VacJ is a bacterial lipoprotein, best known for helping keep the lipids of the outer membrane in their proper places. The target here is the version from Phaeodactylibacter, possibly a single domain of it, and the binder is a nanobody of 113 residues. Both chains are numbered straight through from their first residue, so the nanobody numbers follow no antibody scheme.

Target, VacJ: MDFYKINRTALVVKPKPALIEWANEVFPEQPLDYADMDQHDEADIFLLPDFEDVEDVLSHLKANVEDLLSVLLEGWSLDENDWPETLDWALFERFYDYHVETMVTDTIEED

Starting nanobody: EVQLVESGGGVVQPGGSLRLSCVASRIDFRLVATAWYRQTPGNQRDWLATINRPGLTEYADSVKGRFTVSRDNAKNTVYLQMNSLRPEDTALYYCRDVRYGYWGQGTLVTVSS

Predicted complex (target, then binder):
Amino acid sequence: MDFYKINRTALVVKPKPALIEWANEVFPEQPLDYADMDQHDEADIFLLPDFEDVEDVLSHLKANVEDLLSVLLEGWSLDENDWPETLDWALFERFYDYHVETMVTDTIEED
Amino acid sequence: EVQLVESGGGVVQPGGSLRLSCVASRIDFRLVATAWYRQTPGNQRDWLATINRPGLTEYADSVKGRFTVSRDNAKNTVYLQMNSLRPEDTALYYCRDVRYGYWGQGTLVTVSS
Repeated sequence: MDFYKINRTALVVKPKPALIEWANEVFPEQPLDYADMDQHDEADIFLLPDFEDVEDVLSHLKANVEDLLSVLLEGWSLDENDWPETLDWALFERFYDYHVETMVTDTIEED
Repeated sequence: EVQLVESGGGVVQPGGSLRLSCVASRIDFRLVATAWYRQTPGNQRDWLATINRPGLTEYADSVKGRFTVSRDNAKNTVYLQMNSLRPEDTALYYCRDVRYGYWGQGTLVTVSS
């Protein structure tokens, strides 16, 4: 097995309880329990540009947070009327835990 | 490459039932929402039903109570169970991955006497 450097920063995103509370408001006849969600591997992984500084990663995410939240919330409801009215960084932090990984190794030479 | 393949279409009499399947490769249906659409000639594709990432379901009013979407995670397959079929349900039926927007080729359902 060989190991190759990727010139990308990985964003790992996981739901928080507030997201499940929102989902239960949208789908009240199909309630979810957050404890069950932890067992289903709920992480999303996004490959971002390779930034020099962590501050640049955060700035990039904040500048694009509406697009990020849109792609995440589409996985829960296609009806944008179900979504919170404002898709901003405060909403992202309320709905999701996240962390940034600057070292990503590929085991495939080309993709 | 991502592929979605629908199957299970056919000819059925009014009041009959069919079950459509959508099998995916290189997309994990546990991690993305999947939707069913249908299209008649000359018209836009109409949304019918969605099964979302945790498995919750939504339906268009035109099919609510008659159609059921479900998912078998072990087979990476989404189903559309269609009951009480009517002539106006005659269409080409598509599944679609919501995250990346891939479409299947469609499967034809014809409801006629």

The site on VacJ mixes two kinds of surface. Greasy side chains come from F27, L32, V71, W76 and L78, while E42, D44, E74 and D82 bring negative charge. Helices supply much of it, with F27, Q30, L32 and L78 in loops and D44 on a strand.

The starting nanobody meets this surface mostly with CDR2. Its N52 sits against target W76 and hydrogen-bonds to that residue's backbone. R53 pairs with D44, hydrogen-bonds to the backbone of E42, and shares a backbone-to-backbone hydrogen bond with G75. P54 rests on L32 and W76, L56 on F27, Q30 and L32, and T50 on L78. T57 hydrogen-bonds to Q30, and E58 touches F27 with its negative charge close to that of D82. From CDR3, V98 lies against E74 and L78, while R99 pairs with D44 and covers V71. A33 in CDR1 touches G75.

Structures and binding effects on this page are all computed, and none has been measured. Each round changes the parent, meaning the best design so far, and is compared with it.

The first round makes three mutations in the starting design, R53->N + L56->Q + R99->M. The result is a large predicted loss, and the starting design stays the parent. The model no longer settles on a dependable placement for the nanobody, so the new side chains have no contacts worth reading. Two of the mutations remove positive charges that face D44 on the target, which probably hurts, but the round cannot divide the blame among the three.

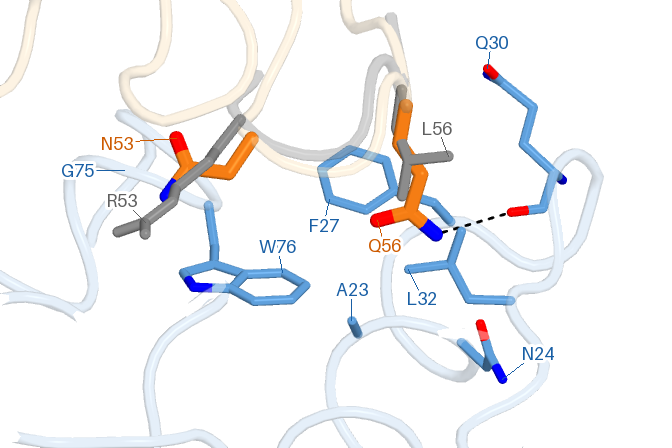
R53->N and L56->Q, with target residues including F27, Q30, L32, G75 and W76; the old side chains are gray, the new ones orange and the target blue. These views use one predicted model apiece and draw its polar contacts as dashes; some don't hold up in repeat predictions, and the text doesn't count them.

Next come N52->L + R53->W + P54->Y, again on the starting design. Predicted binding is far weaker, and the parent is unchanged. Here too the modelled complex loses its definition. The parent's N52 and R53 both hydrogen-bond to the target, and R53 also pairs with D44. Leucine cannot replace the first role and tryptophan carries no charge for the second, a likely part of the problem. What P54->Y contributes is hidden by the other two.

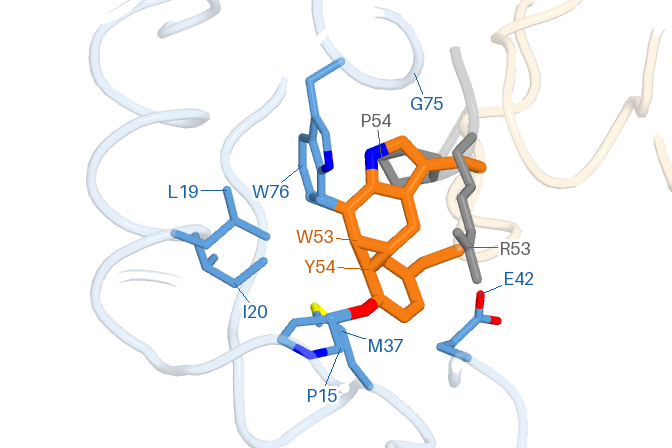
R53->W and P54->Y near target residues M37, E42, G75 and W76.

The third round has one mutation, L56->A. It falls far behind the parent in the prediction and is dropped. L56 covers F27, Q30 and L32 on the target, and with alanine there the model finds no reliable pose. Alanine is much smaller, so the likely reason is that it leaves this patch poorly covered.

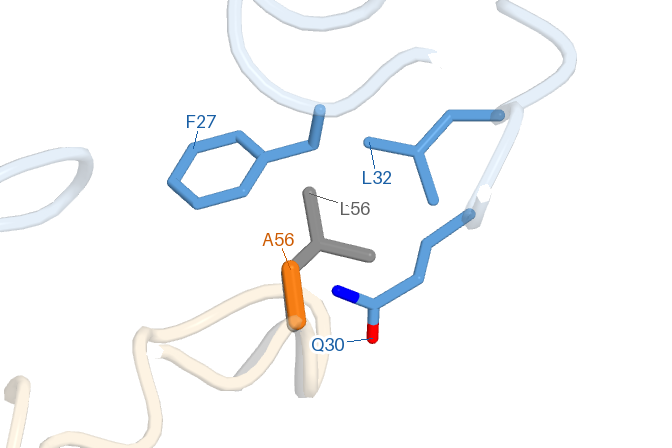
L56->A near target residues F27, Q30 and L32, with the variant laid onto the earlier design's pose.

Then N52->E + T57->S + V98->I are tried together. The calculation strongly disfavors the set, and the parent stays. N52 gives up its place on W76, T57 its hydrogen bonds to Q30, and V98 its contact with E74 and L78, since no clear binding mode remains. Serine and isoleucine are mild replacements, whereas glutamate adds negative charge to a site already rich in it. That makes N52->E the natural suspect, though nothing here isolates it.

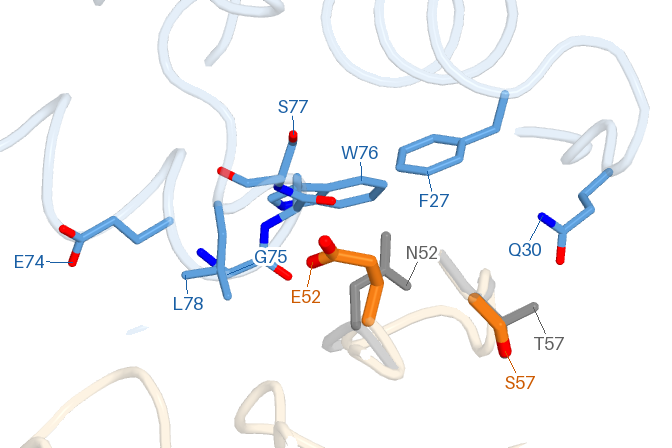
N52->E and T57->S near target residues Q30, E74, G75, W76 and L78, with the variant laid onto the earlier design's pose.

A33->F + L56->I + V98->I is the following combination. It comes out behind the parent in the prediction, by a plain margin, and is not kept. This time the pose holds. F33 spreads over E74, G75, S77 and L78, where A33 touched only G75, and I56 keeps all three of leucine's neighbors. However, I98 loses E74, and T50 loses its contact with L78. The large phenylalanine may be crowding its neighbors, but the three mutations cannot be separated.

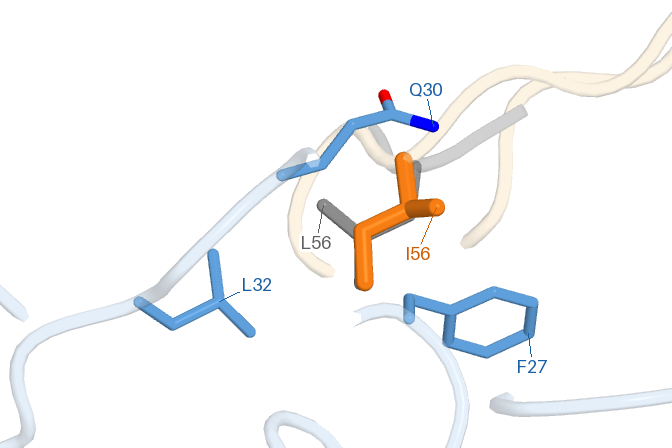
L56->I near target residues F27, Q30 and L32.

Position 56 changes alone once more, as L56->G. The modelled interaction gets much weaker, and the starting design remains the parent. Glycine has no side chain to lay over F27, Q30 and L32, and the predicted complex loses its footing. As with alanine, lack of size is the simplest explanation.

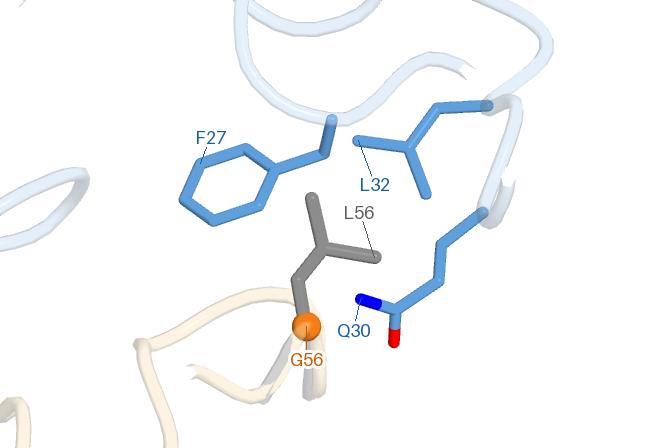
L56->G near target residues F27, Q30 and L32, with the variant laid onto the earlier design's pose.

L56->Q now stands by itself. It is favored by the calculation, a plain gain, and becomes the new parent. Q56 still covers F27, Q30 and L32, and it adds a hydrogen bond to the backbone of Q30. Elsewhere, R30 of the nanobody forms a salt bridge with target D41. Glutamine is long enough to cover the patch and polar enough to bond at its edge, which may be why it does better than leucine. The result also suggests that L56->Q alone did not sink the first round.

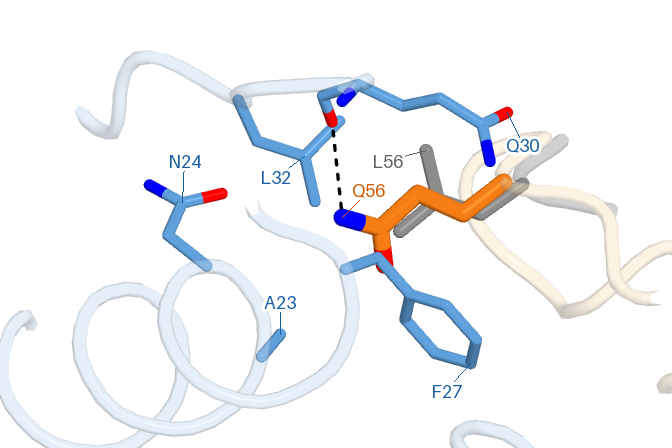
L56->Q near target residues F27, Q30 and L32.

On this parent, E58->Q is tested. Predicted binding is about level, so the mutation is not carried forward. Q58 keeps the contact with F27 and removes the negative charge that sat near D82. Meanwhile R30 trades its salt bridge with D41 for one with E42. Easing a repulsion might be expected to help, but the contacts do not show why the net effect is so small.

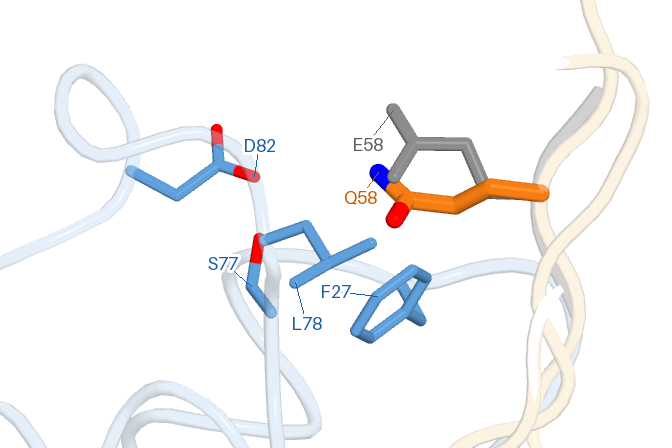
E58->Q near target residues F27, S77, L78 and D82.

P54->Y is next, with E58 back in place. It gives a predicted loss of plain size, and the parent keeps P54. Y54 itself gains a good deal: it reaches L32, M37, E42 and W76 and hydrogen-bonds to E42, while E58 picks up a hydrogen bond to S77. The price is paid nearby, where R53 loses its hydrogen bonds with the backbones of E42 and G75, and R30 loses D41. Those losses may outweigh what the tyrosine brings.

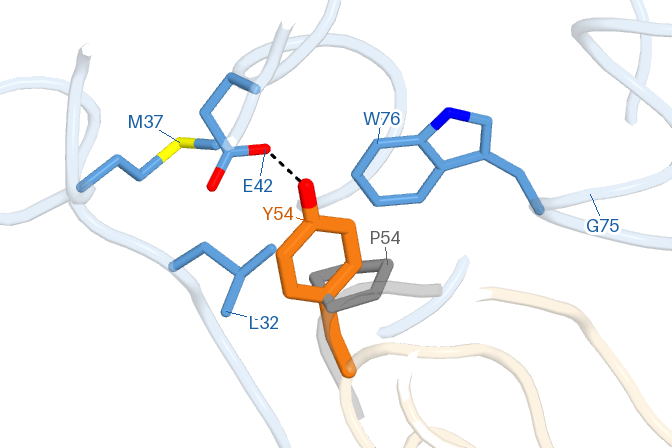
P54->Y near target residues L32, M37, E42, G75 and W76.

The same tyrosine returns in company, as F29->L + P54->Y + E58->Q. The trio comes out ahead in the prediction, and all three mutations join Q56 in the new parent. Y54 makes the same contacts as before, and Q58 now hydrogen-bonds to S77 and D82 while still touching F27. R30 loses D41, and R53 lets go of D44 and the backbone of E42. A neutral glutamine can bond with D82 where a glutamate would tend to repel it, which may help here. Position 29 has no steady contact with the target in either form, so its share is unknown, and the gain belongs to the set.

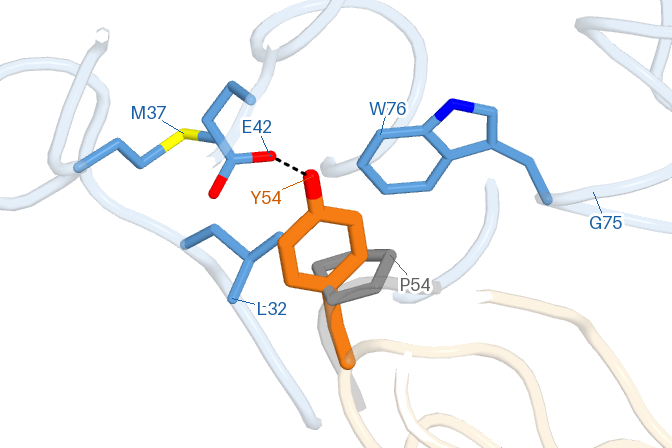
P54->Y near target residues L32, M37, E42, G75 and W76.

Position 54 is then changed in the new parent, Y54->S. The modelled interaction becomes far weaker, and Y54 stays. The tyrosine's contacts with L32, M37, E42 and W76 have no successor, because the model cannot place the variant with any certainty. Serine keeps a hydroxyl but has no ring, so it probably covers too little.

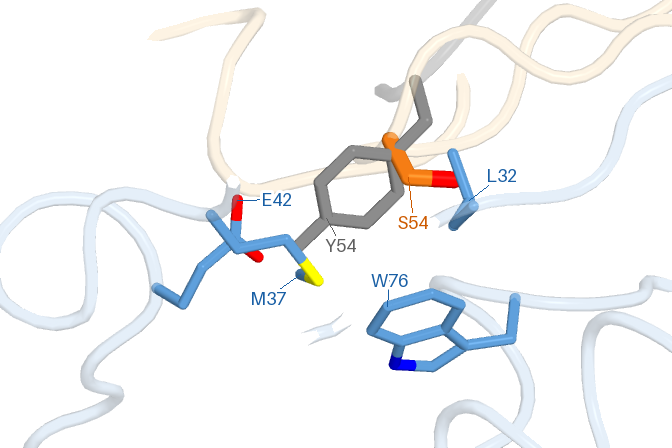
Y54->S near target residues L32, M37, E42 and W76.

One position along, the mutation is G55->H. The prediction hardly moves, and the parent stays as it is. Both residues make only glancing contact with Q30 of the target. A side chain that meets so little has little to change, which fits the flat result.

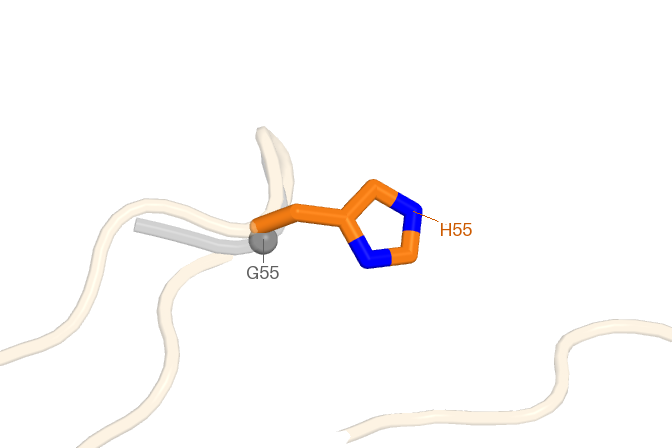
G55->H, with no target residue close enough to be drawn.

Y54->I follows. It brings a large predicted loss, and the tyrosine is retained. Again the pose dissolves. Isoleucine is greasy but lacks both the aromatic ring and the hydroxyl, so it offers no side-chain hydrogen bond to E42. Taken with the serine result, this suggests that the ring matters in this parent and that a hydroxyl alone is not enough.

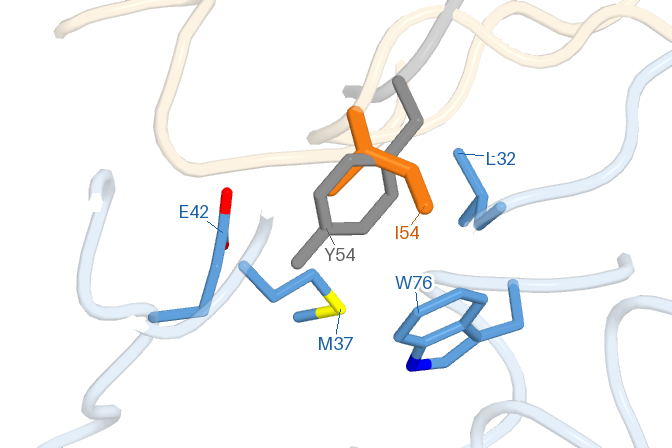
Y54->I near target residues L32, M37, E42 and W76.

Attention moves to CDR3 with R99->Y. The calculation disfavors it heavily, and R99 stays. In the parent, R99 pairs with D44 and covers V71. Y99 lies against F46 instead, and R53 swings over to form a salt bridge with D44. Even with that charge pairing taken up by R53, the prediction drops, perhaps because one arginine now serves where two did.

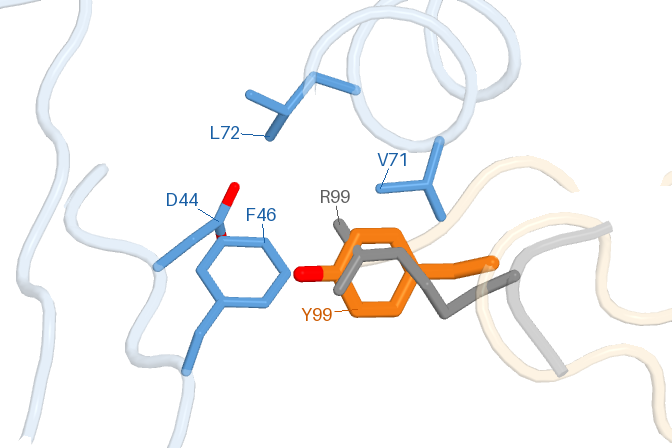
R99->Y near target residues D44, F46, V71 and L72.

R99->I is tried at the same place. It lands far behind the parent in the prediction and is discarded. I99 only grazes V71, E74 and G75. R53 again turns to D44, giving up its salt bridge with E42, and T57 gains a hydrogen bond to Q30. Isoleucine has no charge to offer D44, which likely explains much of the loss.

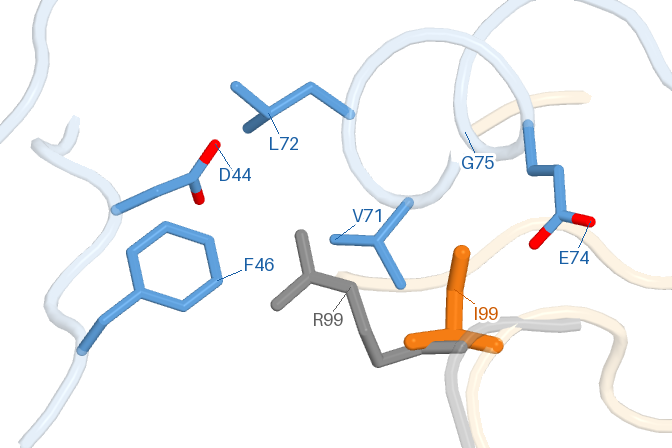
R99->I near target residues D44, F46, V71, E74 and G75.

The last round is V98->Y. Predicted binding is much weaker, and V98 is kept. Y98 still touches L78 but loses E74. R53 gains a salt bridge with D44 and T57 a hydrogen bond to Q30, so the contacts alone do not account for so large a drop. The bulk of tyrosine may fit poorly here.

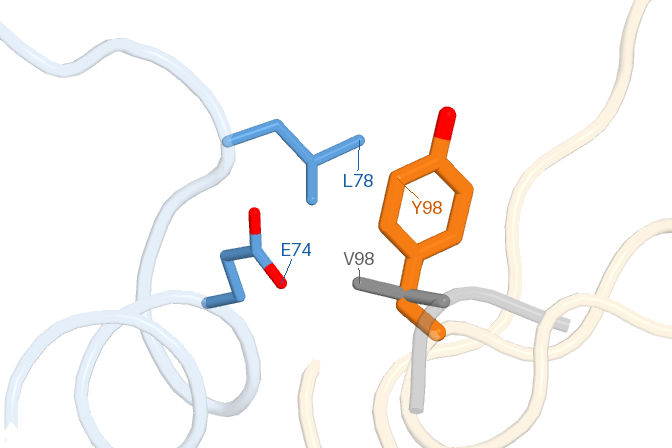
V98->Y near target residues E74 and L78.

The best design therefore carries F29->L, P54->Y, L56->Q and E58->Q, and its predicted binding is far stronger than that of the starting nanobody. The model is confident of its interface, in which R53 pairs with E42 and R99 with D44.

Final nanobody: EVQLVESGGGVVQPGGSLRLSCVASRIDLRLVATAWYRQTPGNQRDWLATINRYGQTQYADSVKGRFTVSRDNAKNTVYLQMNSLRPEDTALYYCRDVRYGYWGQGTLVTVSS

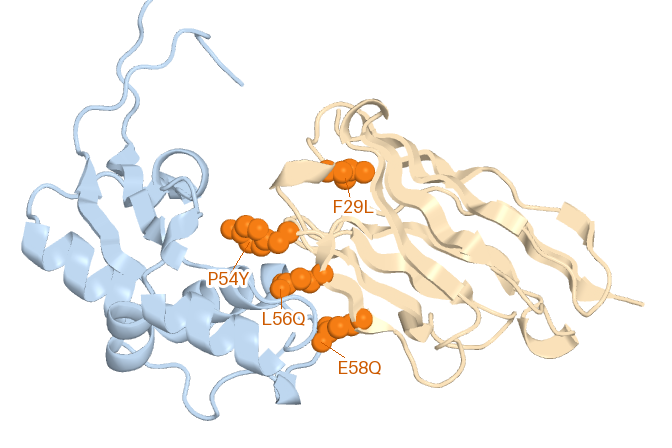
The whole final complex, with VacJ in pale blue, the nanobody in pale orange and the side chains that differ from the start as orange spheres.

For this face of VacJ, the predictions favor a CDR2 that is both broad and polar. Position 56 needs a side chain long enough to cover F27, Q30 and L32, and glutamine, which also bonds to the backbone of Q30, does better than leucine; alanine and glycine are best avoided. Position 54 favors tyrosine over L32, M37, E42 and W76, but only in the company of Q58 and L29, since on its own it is predicted to cost binding. Once it is there, serine and isoleucine are poor substitutes. At position 58 a neutral glutamine suits the neighborhood of D82, though its benefit appears only in combination.

The acidic residues call for positive charge. R99 is the clearer case, because tyrosine and isoleucine each fail there alone. R53 probably matters too, but it was replaced only alongside other residues. Position 98 favors a small, greasy valine against E74 and L78, and tyrosine is one to avoid; isoleucine appears only in sets that lose. N52, with its hold on W76, also seems worth keeping, again on evidence from combinations alone. Position 55 barely meets the target and has little influence in the one change tried. The broader lesson is to judge a new contact by what its neighbors give up for it, as the tyrosine at 54 shows.